Sequence variants of a minibinder against a DUF1840 protein

The surface that this 94-residue minibinder covered on its target, a DUF1840 domain-containing protein, had two parts. One was an exposed strand edge with a cluster of leucines beside it. The other was a neighbouring loop and helix, where charged side chains sat among hydrophobic ones. All the structures and binding outcomes described here were computed, and none was measured.

Target sequence: MLITFHSKVVAEVLMLTDHAGALLQAAGKSFGDKIPERGVFTVEQLGPAISGIERAIDDYQSSHDKSDEEDDDKAPASPMARMVGLKERAFPLLDMMRQSLAANAEVTWEVSRGW

Starting binder sequence: SVYRKYFDVTLEPGLSYEQLVAQLIEKVERILRRKGLEDARPESLWAEPRPDGSEAVTLFFYDGRAHIYFTVIVPKEDVSAMQEALKQLVRKYQ

In silico complex, binder last:
Amino acid sequence: MLITFHSKVVAEVLMLTDHAGALLQAAGKSFGDKIPERGVFTVEQLGPAISGIERAIDDYQSSHDKSDEEDDDKAPASPMARMVGLKERAFPLLDMMRQSLAANAEVTWEVSRGW
Amino acid sequence: SVYRKYFDVTLEPGLSYEQLVAQLIEKVERILRRKGLEDARPESLWAEPRPDGSEAVTLFFYDGRAHIYFTVIVPKEDVSAMQEALKQLVRKYQ
Repeated sequence: MLITFHSKVVAEVLMLTDHAGALLQAAGKSFGDKIPERGVFTVEQLGPAISGIERAIDDYQSSHDKSDEEDDDKAPASPMARMVGLKERAFPLLDMMRQSLAANAEVTWEVSRGW
Repeated sequence: SVYRKYFDVTLEPGLSYEQLVAQLIEKVERILRRKGLEDARPESLWAEPRPDGSEAVTLFFYDGRAHIYFTVIVPKEDVSAMQEALKQLVRKYQ
């Protein structure tokens, strides 16, 4: 499943939902087992959301810089289960949020059924 | 250590929406085959505005080790075809 992020100031960001959950939680959203089908970061929420994602990136890199070893023998079902750096996965959304905050624009999302 | 691979993709000008979608998919898959990256899977897409009003669209792929970036420069009106190409690639590899 894909999640699509919208802003009036940048083109849409498309991302696998499996990767978006951790980013949305770092950005200050709370939800149970599933990402809500639709959501919004208001302009007032973007600053804290950006800071939350930045902190999560910093925490992840500190933990993984000290013990960053690949675990190849666990043969995950897909490449997405392997350790892509959080910074790399976060970048498109973080960039959208930064540009949107600078322009006083909201960021919205929707979960697509195109799977 | 993070492996990063970057590929520039050029699309023919003046193509229809459906032709742009098909050409991007074909060129991306051809590069993946030629580079031995057939295990790579699409993960995300974003666009960044350029000073001339065009968009630099990036498609991100991952194969369990390499971070693979395809960049294509298109007019703003063609970004939706790039988004559709990613959706079709994701659907294909489900």

In the starting model, the binder's second strand paired with the target's edge through backbone hydrogen bonds, Glu43 to target Leu16 and Leu45 to target Leu14. The binder's second helix covered target Leu2, Leu14 and Leu16. Across the site, binder Trp46 rested on target Phe91 and Pro92, binder Arg4 formed a salt bridge with target Glu88, and binder Phe60, Tyr62 and His67 gathered around target Val84. Each trial was made from the best design so far, called the reference, and compared with it.

Trial 1 made p.Arg91Lys, and the variant was expected to bind about as tightly as the reference. In the binder's second helix, arginine had only grazed target Gly114, whereas lysine lay against target Trp115. Binder Ser44 also met target Met15, but the new contacts brought no clear benefit, and the mutation was not kept.

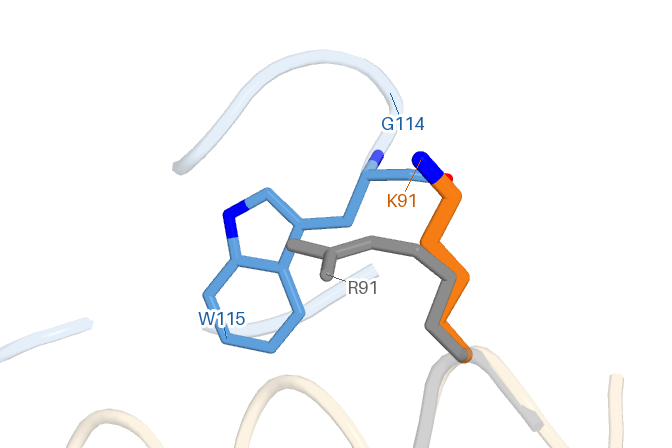
The p.Arg91Lys site with target Gly114 and Trp115, showing the old side chain in gray, the new one in orange and target residues in blue. Here and below, any dashes link polar atoms that lie close in one sampled model; the text follows the consensus of the predictions, so the two can differ.

Trial 2 evaluated p.Val90Tyr, which gave a looser predicted binder than the reference. Valine, on the same helix, had fitted against target Leu2 and Leu16. The variant could not be placed reliably on the target, so its contacts were unknown, but a large ring with a polar hydroxyl may have been too much for that spot.

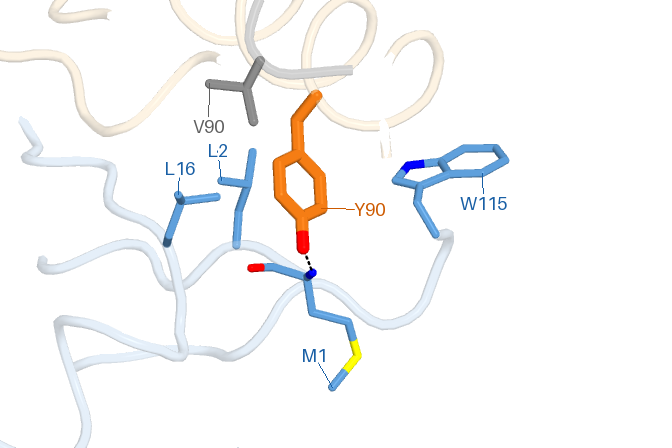
The p.Val90Tyr site with target Met1, Leu2, Leu16 and Trp115.

In trial 3, p.Glu48Val + p.Val90Met was predicted to be detrimental to binding. Binder Glu48, on the second strand, had only skimmed target Phe91, while Val90 had sat among the target's leucines. Again no dependable bound structure emerged. Crowding at position 90 would fit both this and the tyrosine result, though the glutamate's replacement could have contributed. The starting design remained the reference.

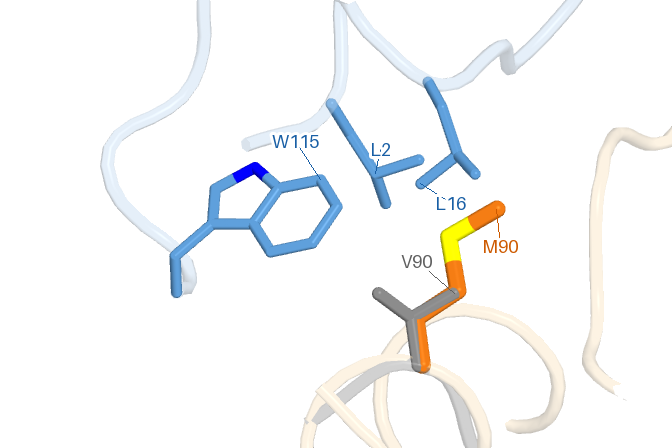
The p.Val90Met site, with the variant overlaid on the earlier design's pose, beside target Leu2, Leu16 and Trp115.

The p.Leu45Ala variant of trial 4 showed modelled binding on par with the reference. Alanine preserved the hydrogen bond to target Leu14. That bond joined backbone to backbone, which probably explained why shortening the side chain mattered little. Leucine stayed.

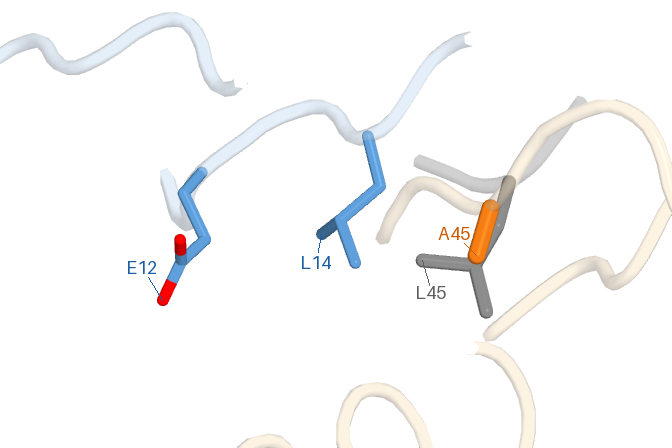
The p.Leu45Ala site with target Glu12 and Leu14.

Judged against the reference, the p.Leu86Phe variant of trial 5 had a firmer predicted hold on the target. Leucine in the binder's second helix had touched target Leu14, and phenylalanine reached target Leu2 as well, plausibly covering the hydrophobic cluster more fully. Binder Ser44 gained contact with target Met15, while binder Glu43 stopped packing against target Leu16 and His19. This variant became the reference.

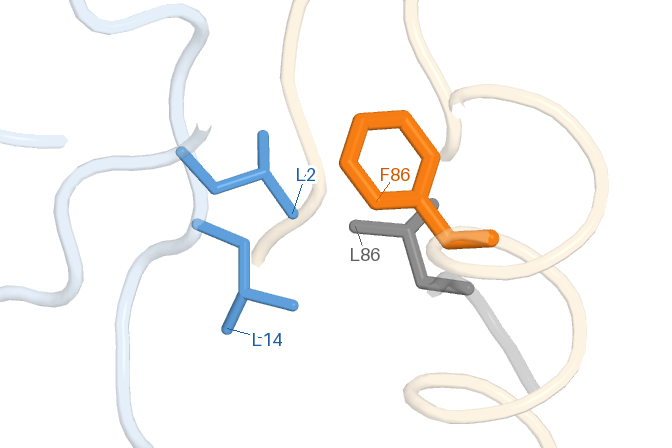
The p.Leu86Phe site with target Leu2 and Leu14.

Trial 6 made p.Lys5Arg, and the variant was expected to bind much as the reference did. Neither side chain at this first-strand position kept a consistent contact with the target. Binder Tyr62 lost a hydrogen bond to the backbone of target Met83 at no evident cost. The reference was unchanged.

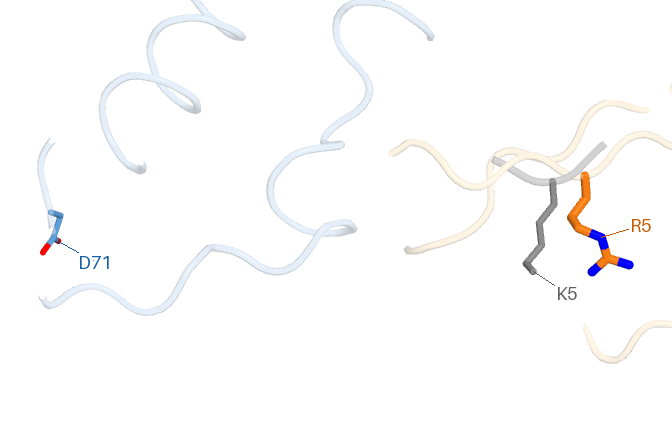
The p.Lys5Arg site with target Asp71.

Trial 7 evaluated p.Tyr62Ile, and the result was a looser binder than the reference in the model. Tyrosine, on the third strand, had lain against target Met83 and Val84 and hydrogen-bonded to the backbone of target Arg82 and Met83. Isoleucine merely brushed target Arg89, and binder Phe60 moved from target Val84 to Glu88. Lacking both ring and hydroxyl, isoleucine apparently could not engage the loop, and tyrosine was retained.

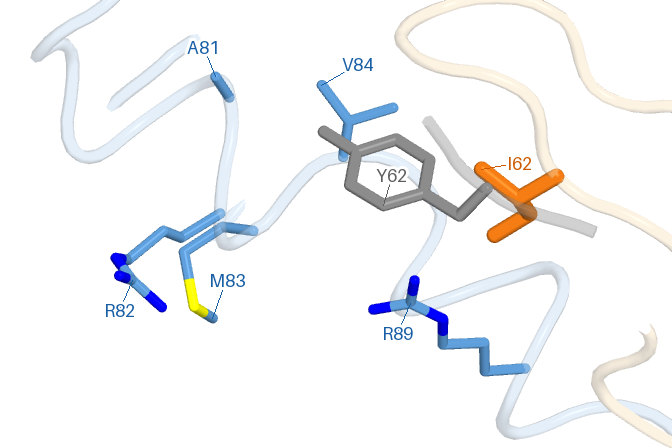
The p.Tyr62Ile site with target Ala81, Arg82, Met83, Val84 and Arg89.

In trial 8, p.Phe60Gln + p.Arg65Gln was computed to be beneficial for binding. Binder Phe60, on the third strand, had touched target Val84, and binder Arg65, in a loop, had just reached target Asp73 and Ala75. Neither glutamine made a lasting contact. Elsewhere, binder Arg4 settled against target Glu88, and binder Glu43 regained its packing with target Leu16 and His19 but lost its hydrogen bond to the latter. Binder Ser44 left target Met15, and the bond from binder Tyr62 to target Met83 disappeared. These mixed changes did not explain the gain, and neither mutation could be credited alone. Both were carried forward.

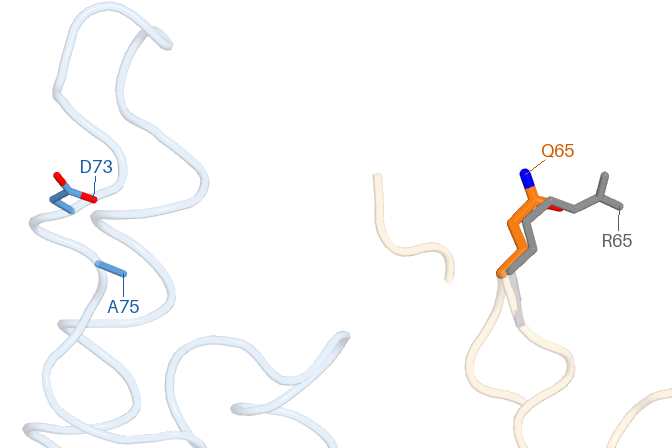
The p.Arg65Gln site with target Asp73 and Ala75.

The p.Glu43Thr + p.Gln83Ser variant of trial 9 showed far weaker predicted binding than the reference. Threonine kept the strand pairing and the packing against target Leu16 and His19 but, being uncharged, gave up the salt bridge to target Arg89. On the second helix, serine traded glutamine's contact with target Leu14 for a hydrogen bond to target Glu12. The binder also shifted, and its Arg4 no longer lay against target Glu88. The lost charge pair, the lost packing or both could have been responsible, and neither mutation was kept.

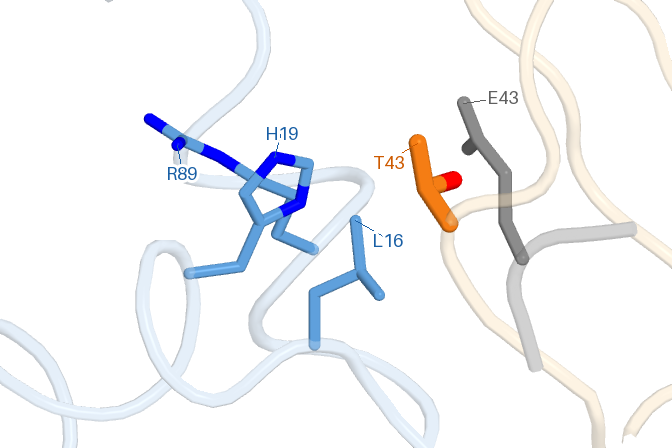
The p.Glu43Thr site with target Leu16, His19 and Arg89.

Set against the reference, the p.Gln83Asn + p.Lys87Met variant of trial 10 had a much looser modelled hold. Both original helix residues had rested on target Leu14. Asparagine still did, adding a hydrogen bond to target Glu12, while methionine turned to target Leu2 and binder Ser44 touched target Met15. The contacts offered no clear reason for so large a drop. This trial and the previous one both shortened binder Gln83, but neither isolated that change. The reference stood.

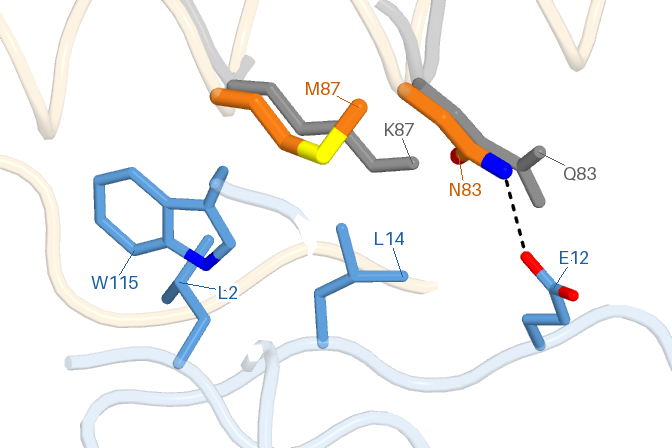
The p.Gln83Asn + p.Lys87Met sites with target Leu2, Glu12, Leu14 and Trp115.

Trial 11 made p.His67Phe, and the variant was expected to bind far more tightly than the reference. Histidine, on the fourth strand, had contacted only target Glu88, whereas phenylalanine spread across target Gly85, Glu88 and Arg89. Glycine leaves the backbone exposed, and glutamate and arginine have hydrocarbon stems, so this patch probably suited a nonpolar ring despite its charges. Hydrogen bonds also formed from binder Glu43 to target His19 and from binder Gln60 to the backbone of target Glu88, although binder Arg4 came near the similarly charged target Lys87. The variant became the reference.

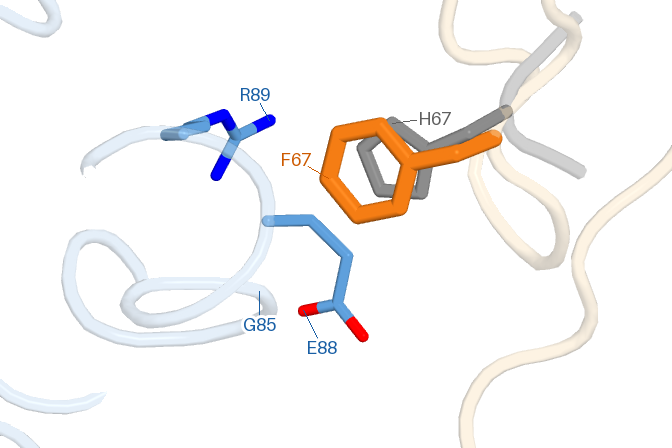
The p.His67Phe site with target Gly85, Glu88 and Arg89.

Trial 12 evaluated p.Leu89Ile, which gave a binder predicted to be about as tight as the reference. Neither isomer at this second-helix position engaged the target steadily. Binder Glu43 lost its packing against target Leu16 with little apparent effect, and leucine stayed.

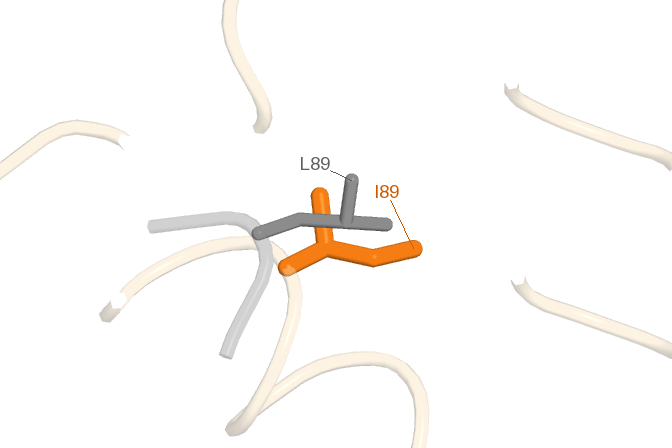
The p.Leu89Ile site, with no target residue near enough to be drawn.

In trial 13, p.Gln94Asn was neutral for computed binding. At the binder's C-terminus, glutamine had made glancing contact with target Met1 and Trp115, and asparagine made equally faint contact with target Leu16. Neither amide seemed to contribute much, and the mutation was set aside.

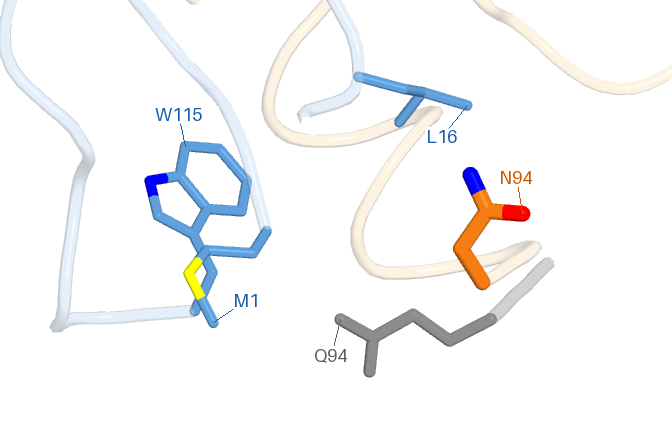
The p.Gln94Asn site with target Met1, Leu16 and Trp115.

The p.Gln60Met variant of trial 14 showed predicted binding on par with the reference. Glutamine's hydrogen bond to the backbone of target Glu88 gave way to methionine lying along target Glu88 and Arg89, and binder Ser44 picked up target Met15. The added packing may have roughly offset the lost polar bond. Glutamine remained.

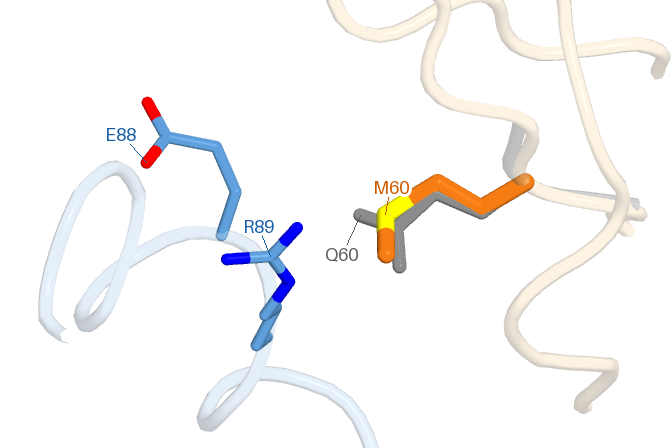
The p.Gln60Met site with target Glu88 and Arg89.

Judged against the reference, the p.Phe67Arg variant of trial 15 had a far looser predicted hold. Arginine touched target Glu88 and formed a salt bridge with it, but lost the ring's contacts with target Gly85 and Arg89 and placed a positive charge near the latter. The hydrogen bonds gained in trial 11 vanished too, as did binder Arg4's approach to target Lys87. Repulsion and poorer packing likely outweighed the new salt bridge, and phenylalanine was retained.

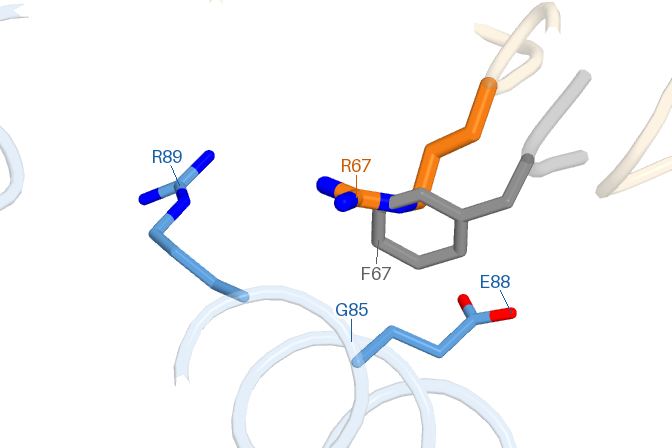
The p.Phe67Arg site with target Gly85, Glu88 and Arg89.

Trial 16 made p.Ser44Ala, and the variant was expected to bind about as tightly as the reference. On the binder's second strand, serine and alanine alike only brushed target Leu14 and Met15, suggesting that the hydroxyl did little. The reference did not change.

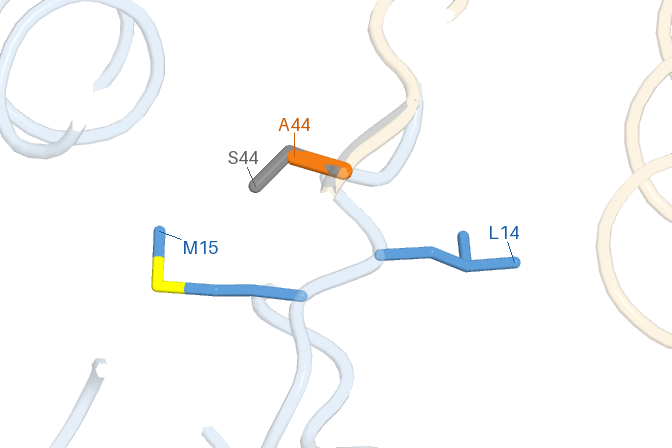
The p.Ser44Ala site with target Leu14 and Met15.

The best design overall was that of trial 11, carrying p.Phe60Gln + p.Arg65Gln + p.His67Phe + p.Leu86Phe. It was predicted to bind far better than the starting design, and its interface was modelled with confidence.

Final binder sequence: SVYRKYFDVTLEPGLSYEQLVAQLIEKVERILRRKGLEDARPESLWAEPRPDGSEAVTLQFYDGQAFIYFTVIVPKEDVSAMQEAFKQLVRKYQ

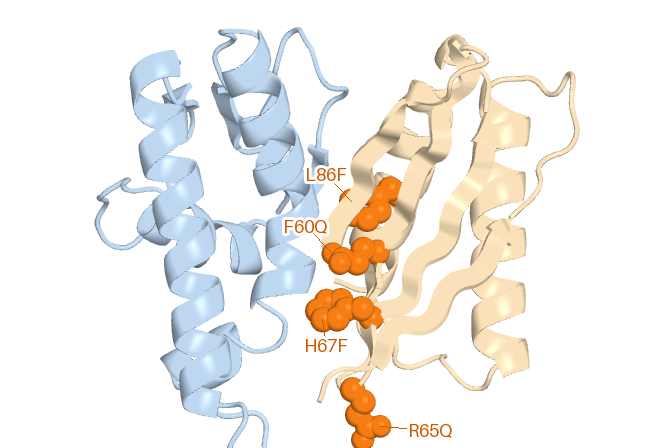
The whole final complex, with the target in pale blue, the binder in pale orange and the side chains that differ from the start as orange spheres.

Along the target's strand edge, the predictions favored a binder that paired through the backbone at positions 43 and 45 and covered the nearby leucines with a helix. That meant phenylalanine at binder position 86 and a compact valine at 90, where tyrosine fared worse, as did methionine in a double mutation. They also favored keeping binder Glu43 opposite target Arg89, and the long side chains of binder Gln83 and Lys87 over target Leu14, though those three were only ever changed in pairs.

At the target's loop and helix, the clearest predicted preference was for a nonpolar aromatic ring at binder position 67, with arginine there to be avoided. Tyrosine was favored over isoleucine at 62, although it was not among the final model's contacts. Binder Trp46 on target Phe91 and Pro92, and binder Arg4 paired with target Glu88, were present at both start and finish but were never varied. Binder position 60 accepted glutamine or methionine, and the substitutions tried at 5, 44, 45, 89, 91 and 94 made little difference. Overall, the predictions favored well-fitted nonpolar cover on both parts of the site, and an added hydrogen bond or salt bridge was no guarantee of a gain.